# Mutating a nanobody against a bacterial RNA methyltransferase

The target, a bacterial RNA methyltransferase or one domain of it: MAYNEHLAGKVEALLREKPGFTMKKMFGGVGFLLHGNMACGVLSNDLIVRVGPQNYEKYLTLPEAREFDTSGRPMKGWVMVSFEGENKKPDLEIWVQRSAEFALGLPPKCSR

The starting nanobody, numbered sequentially rather than by an antibody scheme: EVQLVESGGGLVQAGGSLRLSCVASGITVGSYVMAWYRQPPGNERDWVATIYLETLNYADSVKGRFTVSRDNAKNTLYLQMNSLEPEDTATYYCWDNRKNIWGQGTLVTVSS

Co-folded model of the target and the binder:
Amino acid sequence: MAYNEHLAGKVEALLREKPGFTMKKMFGGVGFLLHGNMACGVLSNDLIVRVGPQNYEKYLTLPEAREFDTSGRPMKGWVMVSFEGENKKPDLEIWVQRSAEFALGLPPKCSR
Amino acid sequence: EVQLVESGGGLVQAGGSLRLSCVASGITVGSYVMAWYRQPPGNERDWVATIYLETLNYADSVKGRFTVSRDNAKNTLYLQMNSLEPEDTATYYCWDNRKNIWGQGTLVTVSS
Repeated sequence: MAYNEHLAGKVEALLREKPGFTMKKMFGGVGFLLHGNMACGVLSNDLIVRVGPQNYEKYLTLPEAREFDTSGRPMKGWVMVSFEGENKKPDLEIWVQRSAEFALGLPPKCSR
Repeated sequence: EVQLVESGGGLVQAGGSLRLSCVASGITVGSYVMAWYRQPPGNERDWVATIYLETLNYADSVKGRFTVSRDNAKNTLYLQMNSLEPEDTATYYCWDNRKNIWGQGTLVTVSS
């Protein structure tokens, strides 16, 4: 299984009524877009959150957030938040809202 | 309770100008993503413009003619529409990302 479908369903529920919402299944995960700009995604049990370069360092100071690194280099402006396991889970709604705020602040790639 | 109320619509000749207002209550204008959308008769709602902090983004069809601004003292978002064309005829809606709420809309009709 490449990604947690239950987590993805929760993310979808938080975003699907926003204007411009689309989803894109990808090998290994699912991405969530607003007006064609990716806001966040689910990969395995992790939420991959686009926070942008100006918020990146700030959000990396939080204990639940870590660098998103797929090739040995961190993707600046993206953080990974784990929802795996037995420990107290991060607040999914807050992280999804942060990603939506960044994506909606970008020039839309489509008007609908 | 959160509420957005648009006003300022009306009938205007092509080449004319209108200023729309969106008065907010229950939320503070300007701290988060807000946007203007429009719905032409018989069509779906289209994105027009977005304001997020100091960043303004406009649909290509309105760039150079429409300007978003705000008045924090009045808790009001504005859309200044210049050089209006018949294709701008639509109901114009104000939208807030935090609560995902829409105003009731204000009708703009541009006659040739």

All structures here, and all judgments of how a mutation affects binding, come from computation rather than measurement.

## 1. Serine in place of Arg98

With serine in place of Arg98 in CDR3, predicted affinity is higher, and this variant becomes the current lead. Both side chains only graze the target's Gln97, so contacts do not explain the gain. A long, charged residue appears unnecessary here.

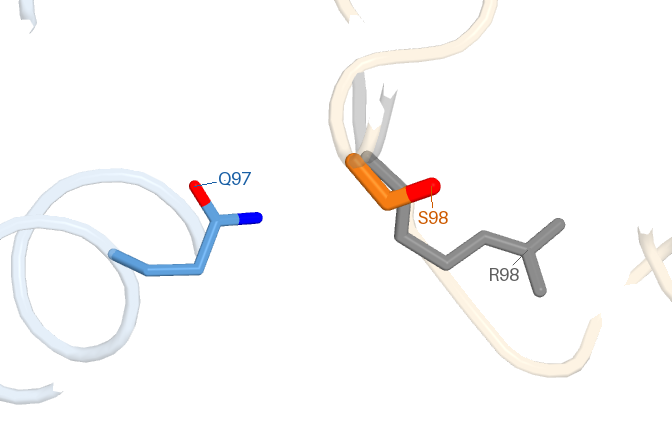
Serine in place of Arg98 near the target's Gln97, with the old side chain gray, the new one orange and target residues blue. The close-ups each come from a single predicted structure, whose polar contacts are dashed; the text goes by what most predictions agree on, which may be fewer bonds.

## 2. Leucine in place of Asn57

Leucine in place of Asn57 in CDR2 is predicted to improve binding and is carried forward. Asparagine hydrogen-bonds to the backbone of the target's Gly105 and touches Pro107. Leucine gives up that bond but lies against Gly105, Leu106 and Pro107, where a target helix runs into a loop. Broader nonpolar contact probably outweighs the lost bond.

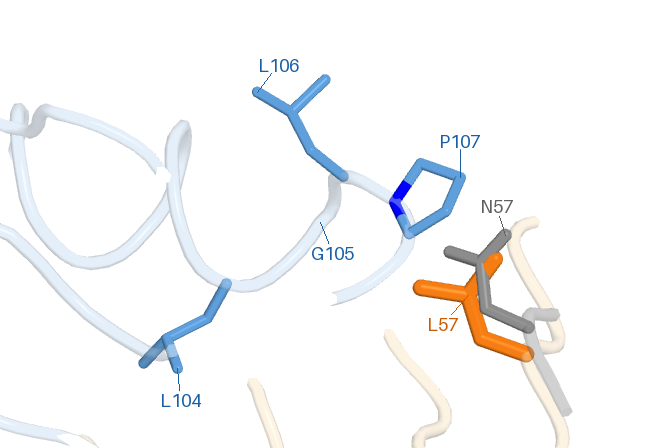
Leucine in place of Asn57, beside target residues Leu104 to Pro107.

## 3. Glycine in place of Leu57

The predicted effect of glycine in place of the new Leu57 is strongly negative, so leucine stays. No reliable binding arrangement emerges. Glycine has no side chain to cover the target's Gly105, Leu106 and Pro107, and it may also loosen CDR2.

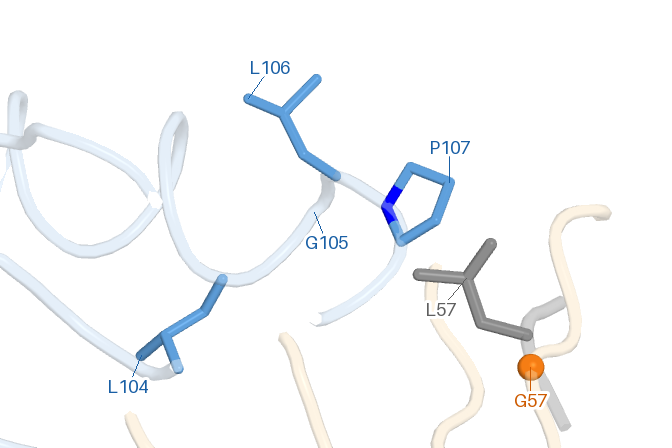
Glycine in place of Leu57, with target residues Leu104 to Pro107.

## 4. Histidine in place of Val33

Histidine in place of Val33 in CDR1 gives much lower predicted affinity and is dropped. Valine makes a compact hydrophobic contact with Leu104 on the target's helix. The larger, more polar ring may not fit there, though the variant's placement is too uncertain to tell.

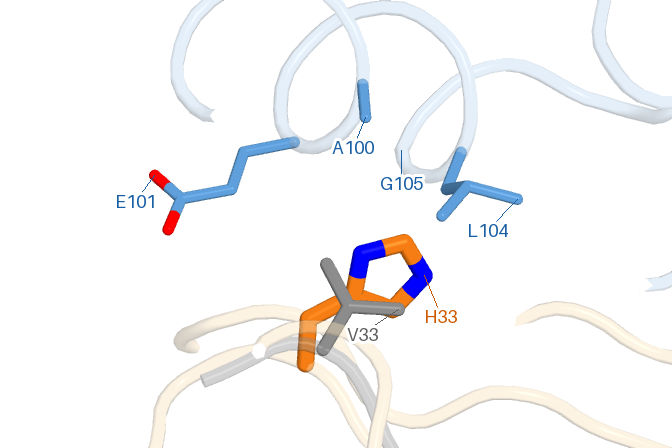
Histidine in place of Val33, overlaid on the earlier pose near the target's Glu101 and Leu104.

## 5. Tyrosine in place of Asn97

Tyrosine in place of the binder's Asn97 in CDR3 is predicted to impair binding severely, and the current lead stands. Asparagine touches the target's Leu104 and makes two hydrogen bonds with Lys18, one through its own backbone. The variant has no dependable pose, plausibly because a bulky ring disrupts this close polar fit.

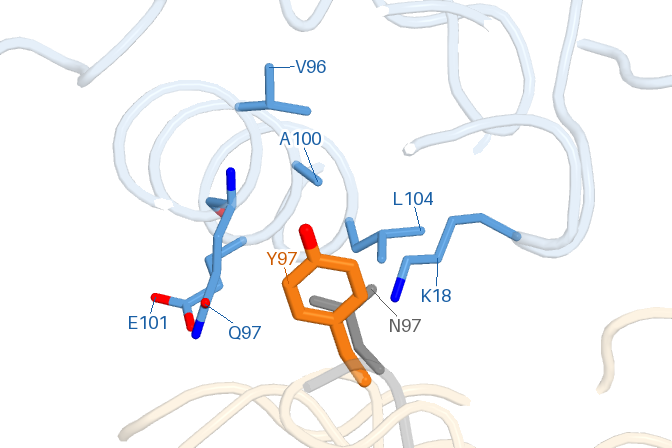
Tyrosine in place of Asn97, with the target's Lys18, Ala100 and Leu104.

## 6. Isoleucine in place of Leu57

Predicted affinity is lower with isoleucine in place of Leu57, so the mutation is not kept. Isoleucine still meets the target's Gly105 but loses Leu106 and Pro107. These isomers are similarly hydrophobic, which points to shape: isoleucine branches nearer the backbone and seems to reach less of the patch.

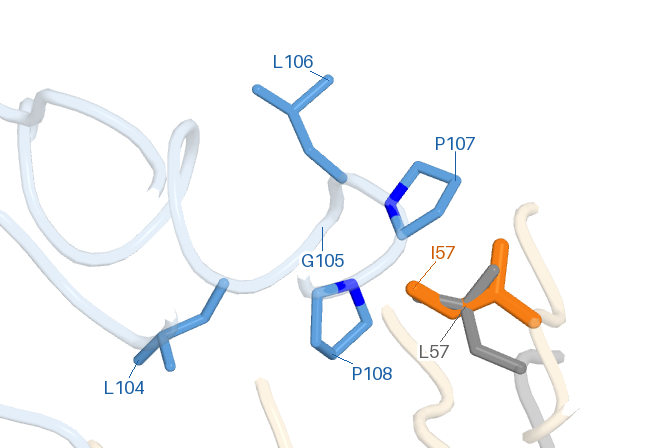
Isoleucine in place of Leu57, beside target residues Leu104 to Pro108.

## 7. Aspartate in place of Tyr52

Aspartate in place of Tyr52 in CDR2 has a strongly negative predicted effect and is discarded. Tyrosine only brushes the target's Glu101 in the current lead, yet the variant cannot be placed with confidence. Setting one carboxylate near another may add repulsion, making even a light contact sensitive to charge.

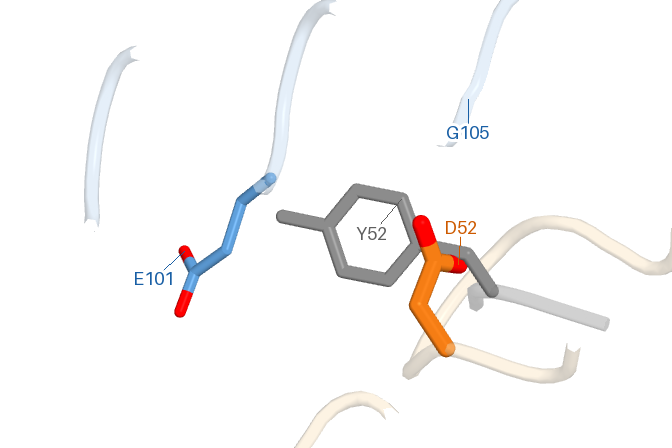
Aspartate in place of Tyr52, near the target's Glu101 and Gly105.

## 8. Lysine in place of Thr50

For lysine in place of Thr50 in CDR2, predicted affinity is far lower, and threonine is retained. Threonine sits just within reach of the target's Leu104, while lysine leaves the complex poorly defined. A long, charged side chain may be hard to accommodate beside that hydrophobic residue.

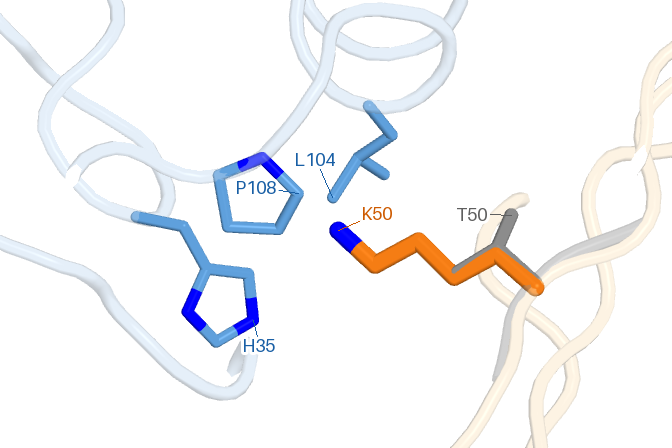
Lysine in place of Thr50, overlaid on the earlier pose with the target's His35, Leu104 and Pro108.

## 9. Tyrosine in place of Asn100

Tyrosine in place of Asn100 in CDR3 is predicted to impair binding greatly and goes no further. Asparagine hydrogen-bonds to the backbone of the target's Glu17 and rests against Lys18. Tyrosine yields no convincing pose; its hydroxyl probably lies too far out to replace the short amide.

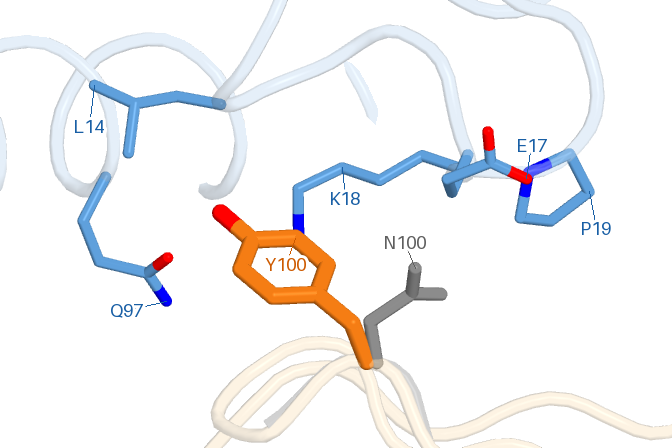
Tyrosine in place of Asn100, overlaid on the earlier pose by the target's Glu17, Lys18 and Pro19.

## 10. Methionine in place of Trp95

With methionine in place of Trp95 in CDR3, the predicted effect is sharply negative, and the current lead is unchanged. Tryptophan spans the target's Lys18, Pro19 and Leu104, bridging a loop and a helix. The variant finds no clear seat, suggesting that a slim, flexible chain cannot replace the broad, rigid ring.

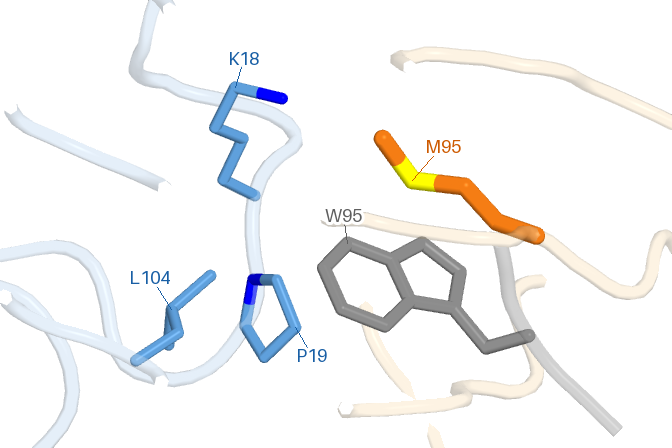
Methionine in place of Trp95, with the target's Lys18, Pro19 and Leu104.

## 11. Threonine in place of Tyr32

Threonine in place of Tyr32 in CDR1 is predicted to improve binding, making this variant the current lead. Tyrosine has only a glancing contact with the target's Glu101 by this stage, and threonine has no consistent contact. The ring looks dispensable, but the contacts leave the benefit unexplained.

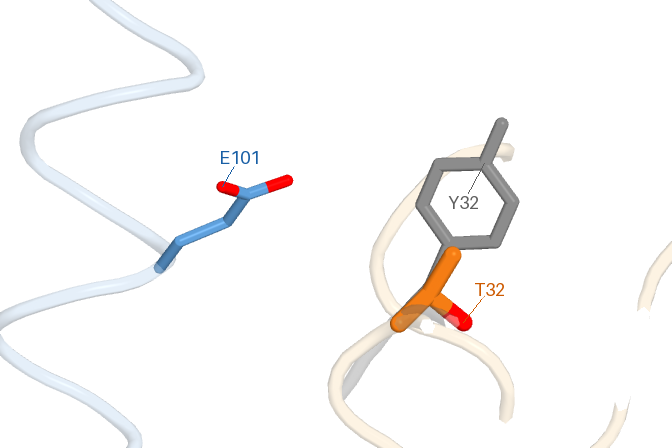
Threonine in place of Tyr32, near the target's Glu101.

## 12. Valine in place of Thr50

Valine in place of Thr50 has a negative predicted effect and is set aside. Where threonine skims the target's Leu104, valine meets Pro19, and the nanobody shifts. Its framework Tyr37 loses contact with the target's Pro19 and His35, including the hydrogen bond to His35. Tyr37 instead touches the target's Glu17 and hydrogen-bonds to its backbone, while the binder's Arg45 forms a salt bridge with Glu17. These gains apparently do not repay the losses, and threonine's hydroxyl may help maintain the original seating.

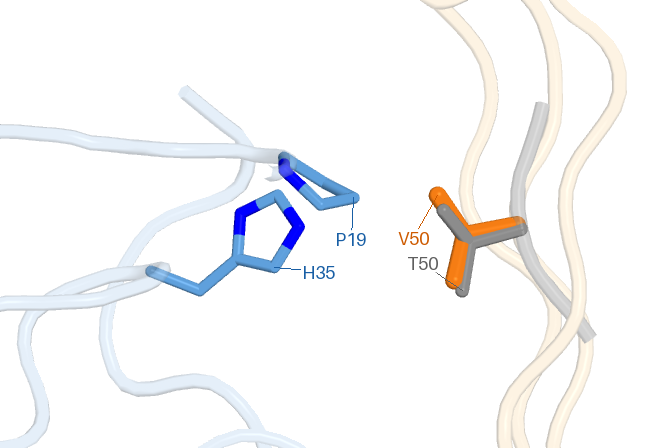
Valine in place of Thr50, with the old binder overlaid on the new pose near the target's Pro19 and His35.

## 13. Phenylalanine in place of Asn97

Predicted affinity is lower for phenylalanine in place of the binder's Asn97, so asparagine remains. The hydrogen bonds to the target's Lys18 and the contact with Leu104 disappear. The nanobody adopts a different pose, with the ring against the target's Phe27, Met38, Met75 and Trp78. As with tyrosine, an aromatic residue here seems incompatible with the original fit.

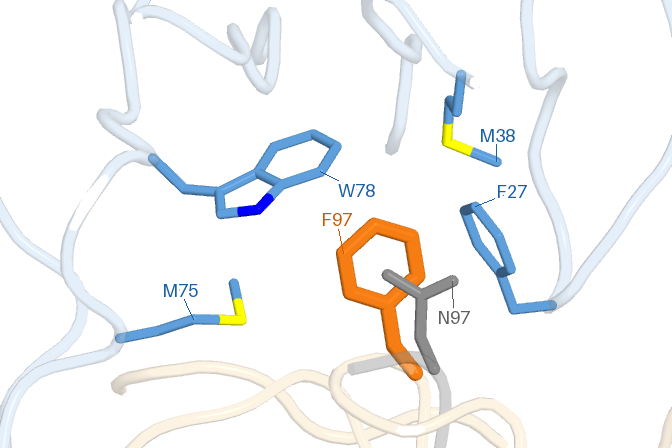
Phenylalanine in place of Asn97, with the old binder overlaid on the new pose by the target's Phe27, Met38, Met75 and Trp78.

## 14. Phenylalanine in place of Leu57

Phenylalanine in place of Leu57 is predicted to impair binding and is not adopted. It touches the same target residues, Gly105, Leu106 and Pro107, and the backbone of the binder's Asn97 even gains a hydrogen bond to the target's Gln97. The contacts do not account for the decline; perhaps a flat ring fits less snugly than leucine.

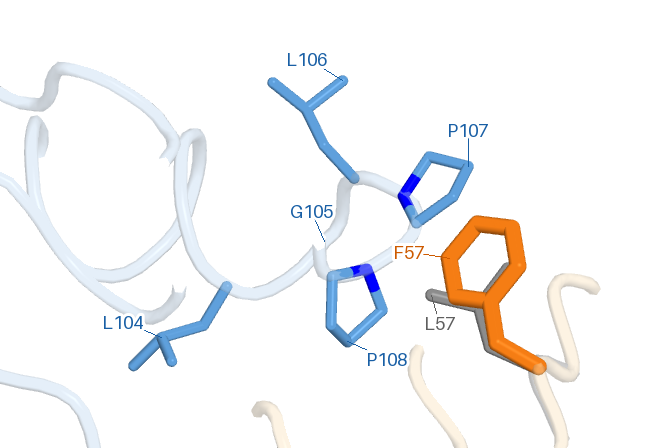
Phenylalanine in place of Leu57, beside target residues Leu104 to Pro108.

## 15. Lysine in place of Asn100

The predicted effect of lysine in place of Asn100 is strongly negative, leaving the current lead intact. No trustworthy pose replaces the one in which asparagine bonds to the backbone of the target's Glu17. Lysine brings positive charge near the target's Lys18, but since neutral tyrosine also fares badly, losing the short amide is the likelier shared cause.

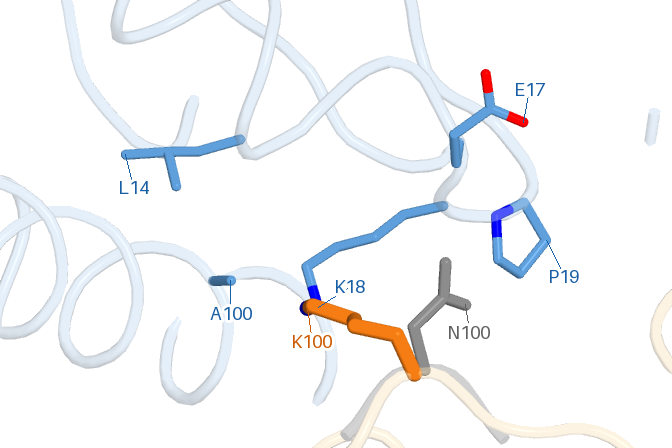
Lysine in place of Asn100, overlaid on the earlier pose by the target's Glu17, Lys18 and Pro19.

## 16. Tyrosine in place of Asn97

Tyrosine in place of the binder's Asn97, now alongside Thr32, again gives far lower predicted affinity and is dropped. The binding mode is once more unresolved. The CDR1 mutation does not seem to lessen the reliance on asparagine's contacts with the target's Lys18 and Leu104.

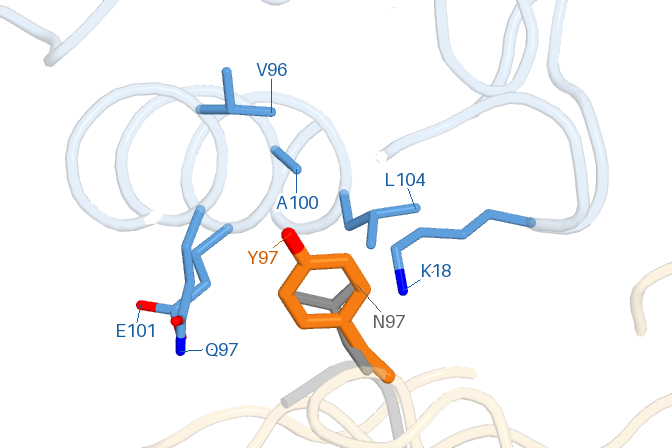
Tyrosine in place of Asn97, shown with the target's Lys18, Gln97 and Leu104.

## 17. Serine in place of Gly30

Serine in place of Gly30 in CDR1 has a positive predicted effect and joins the current lead. Neither residue makes lasting contact with the target, so any explanation is indirect. Serine allows fewer backbone conformations and might steady the loop.

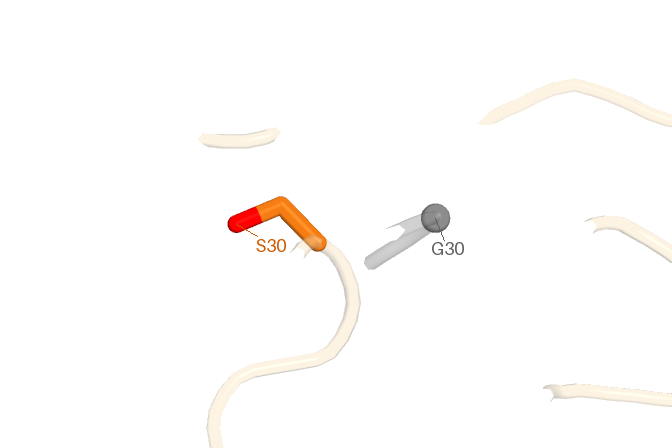
Serine in place of Gly30, with no target residue close enough to be drawn.

## What the predictions favor

The best design overall carries Ser30, Thr32, Leu57 and Ser98: EVQLVESGGGLVQAGGSLRLSCVASGITVSSTVMAWYRQPPGNERDWVATIYLETLLYADSVKGRFTVSRDNAKNTLYLQMNSLEPEDTATYYCWDNSKNIWGQGTLVTVSS

Its predicted affinity is much higher than that of the starting nanobody, and its modelled interface is moderately confident.

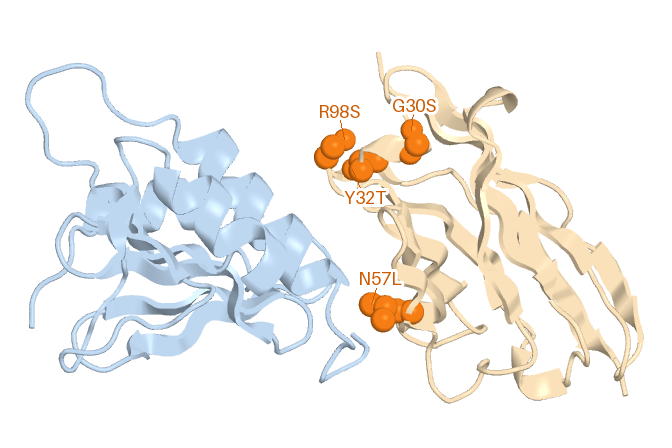
The final complex, with the target pale blue, the binder pale orange and side chains that differ from the start as orange spheres.

The predictions favor hydrophobic side chains of the right shape around the target's Leu104: compact Val33 against the helix, broad Trp95 reaching across to Lys18 and Pro19, and Leu57 over target residues Gly105 to Pro107. At the target's Glu17 and Lys18, they favor the short amides of the binder's Asn97 and Asn100. The binder's Tyr52 hydrogen-bonds to the target's Glu101 in the final model.

The framework contributes too, although these residues are never mutated. Its Tyr37 meets the target's Pro19 and His35, Trp102 meets Pro19, and Trp47 lies against Pro108 while forming a backbone hydrogen bond with Ser111.

Small polar residues are favored at binder positions 30, 32 and 98, which make little or no contact, and threonine is preferred to lysine or valine at 50. The predictions argue against aromatic rings at 97, long side chains at 100, histidine at 33, negative charge at 52, and trading away Trp95 or Leu57 merely because the replacement is also hydrophobic.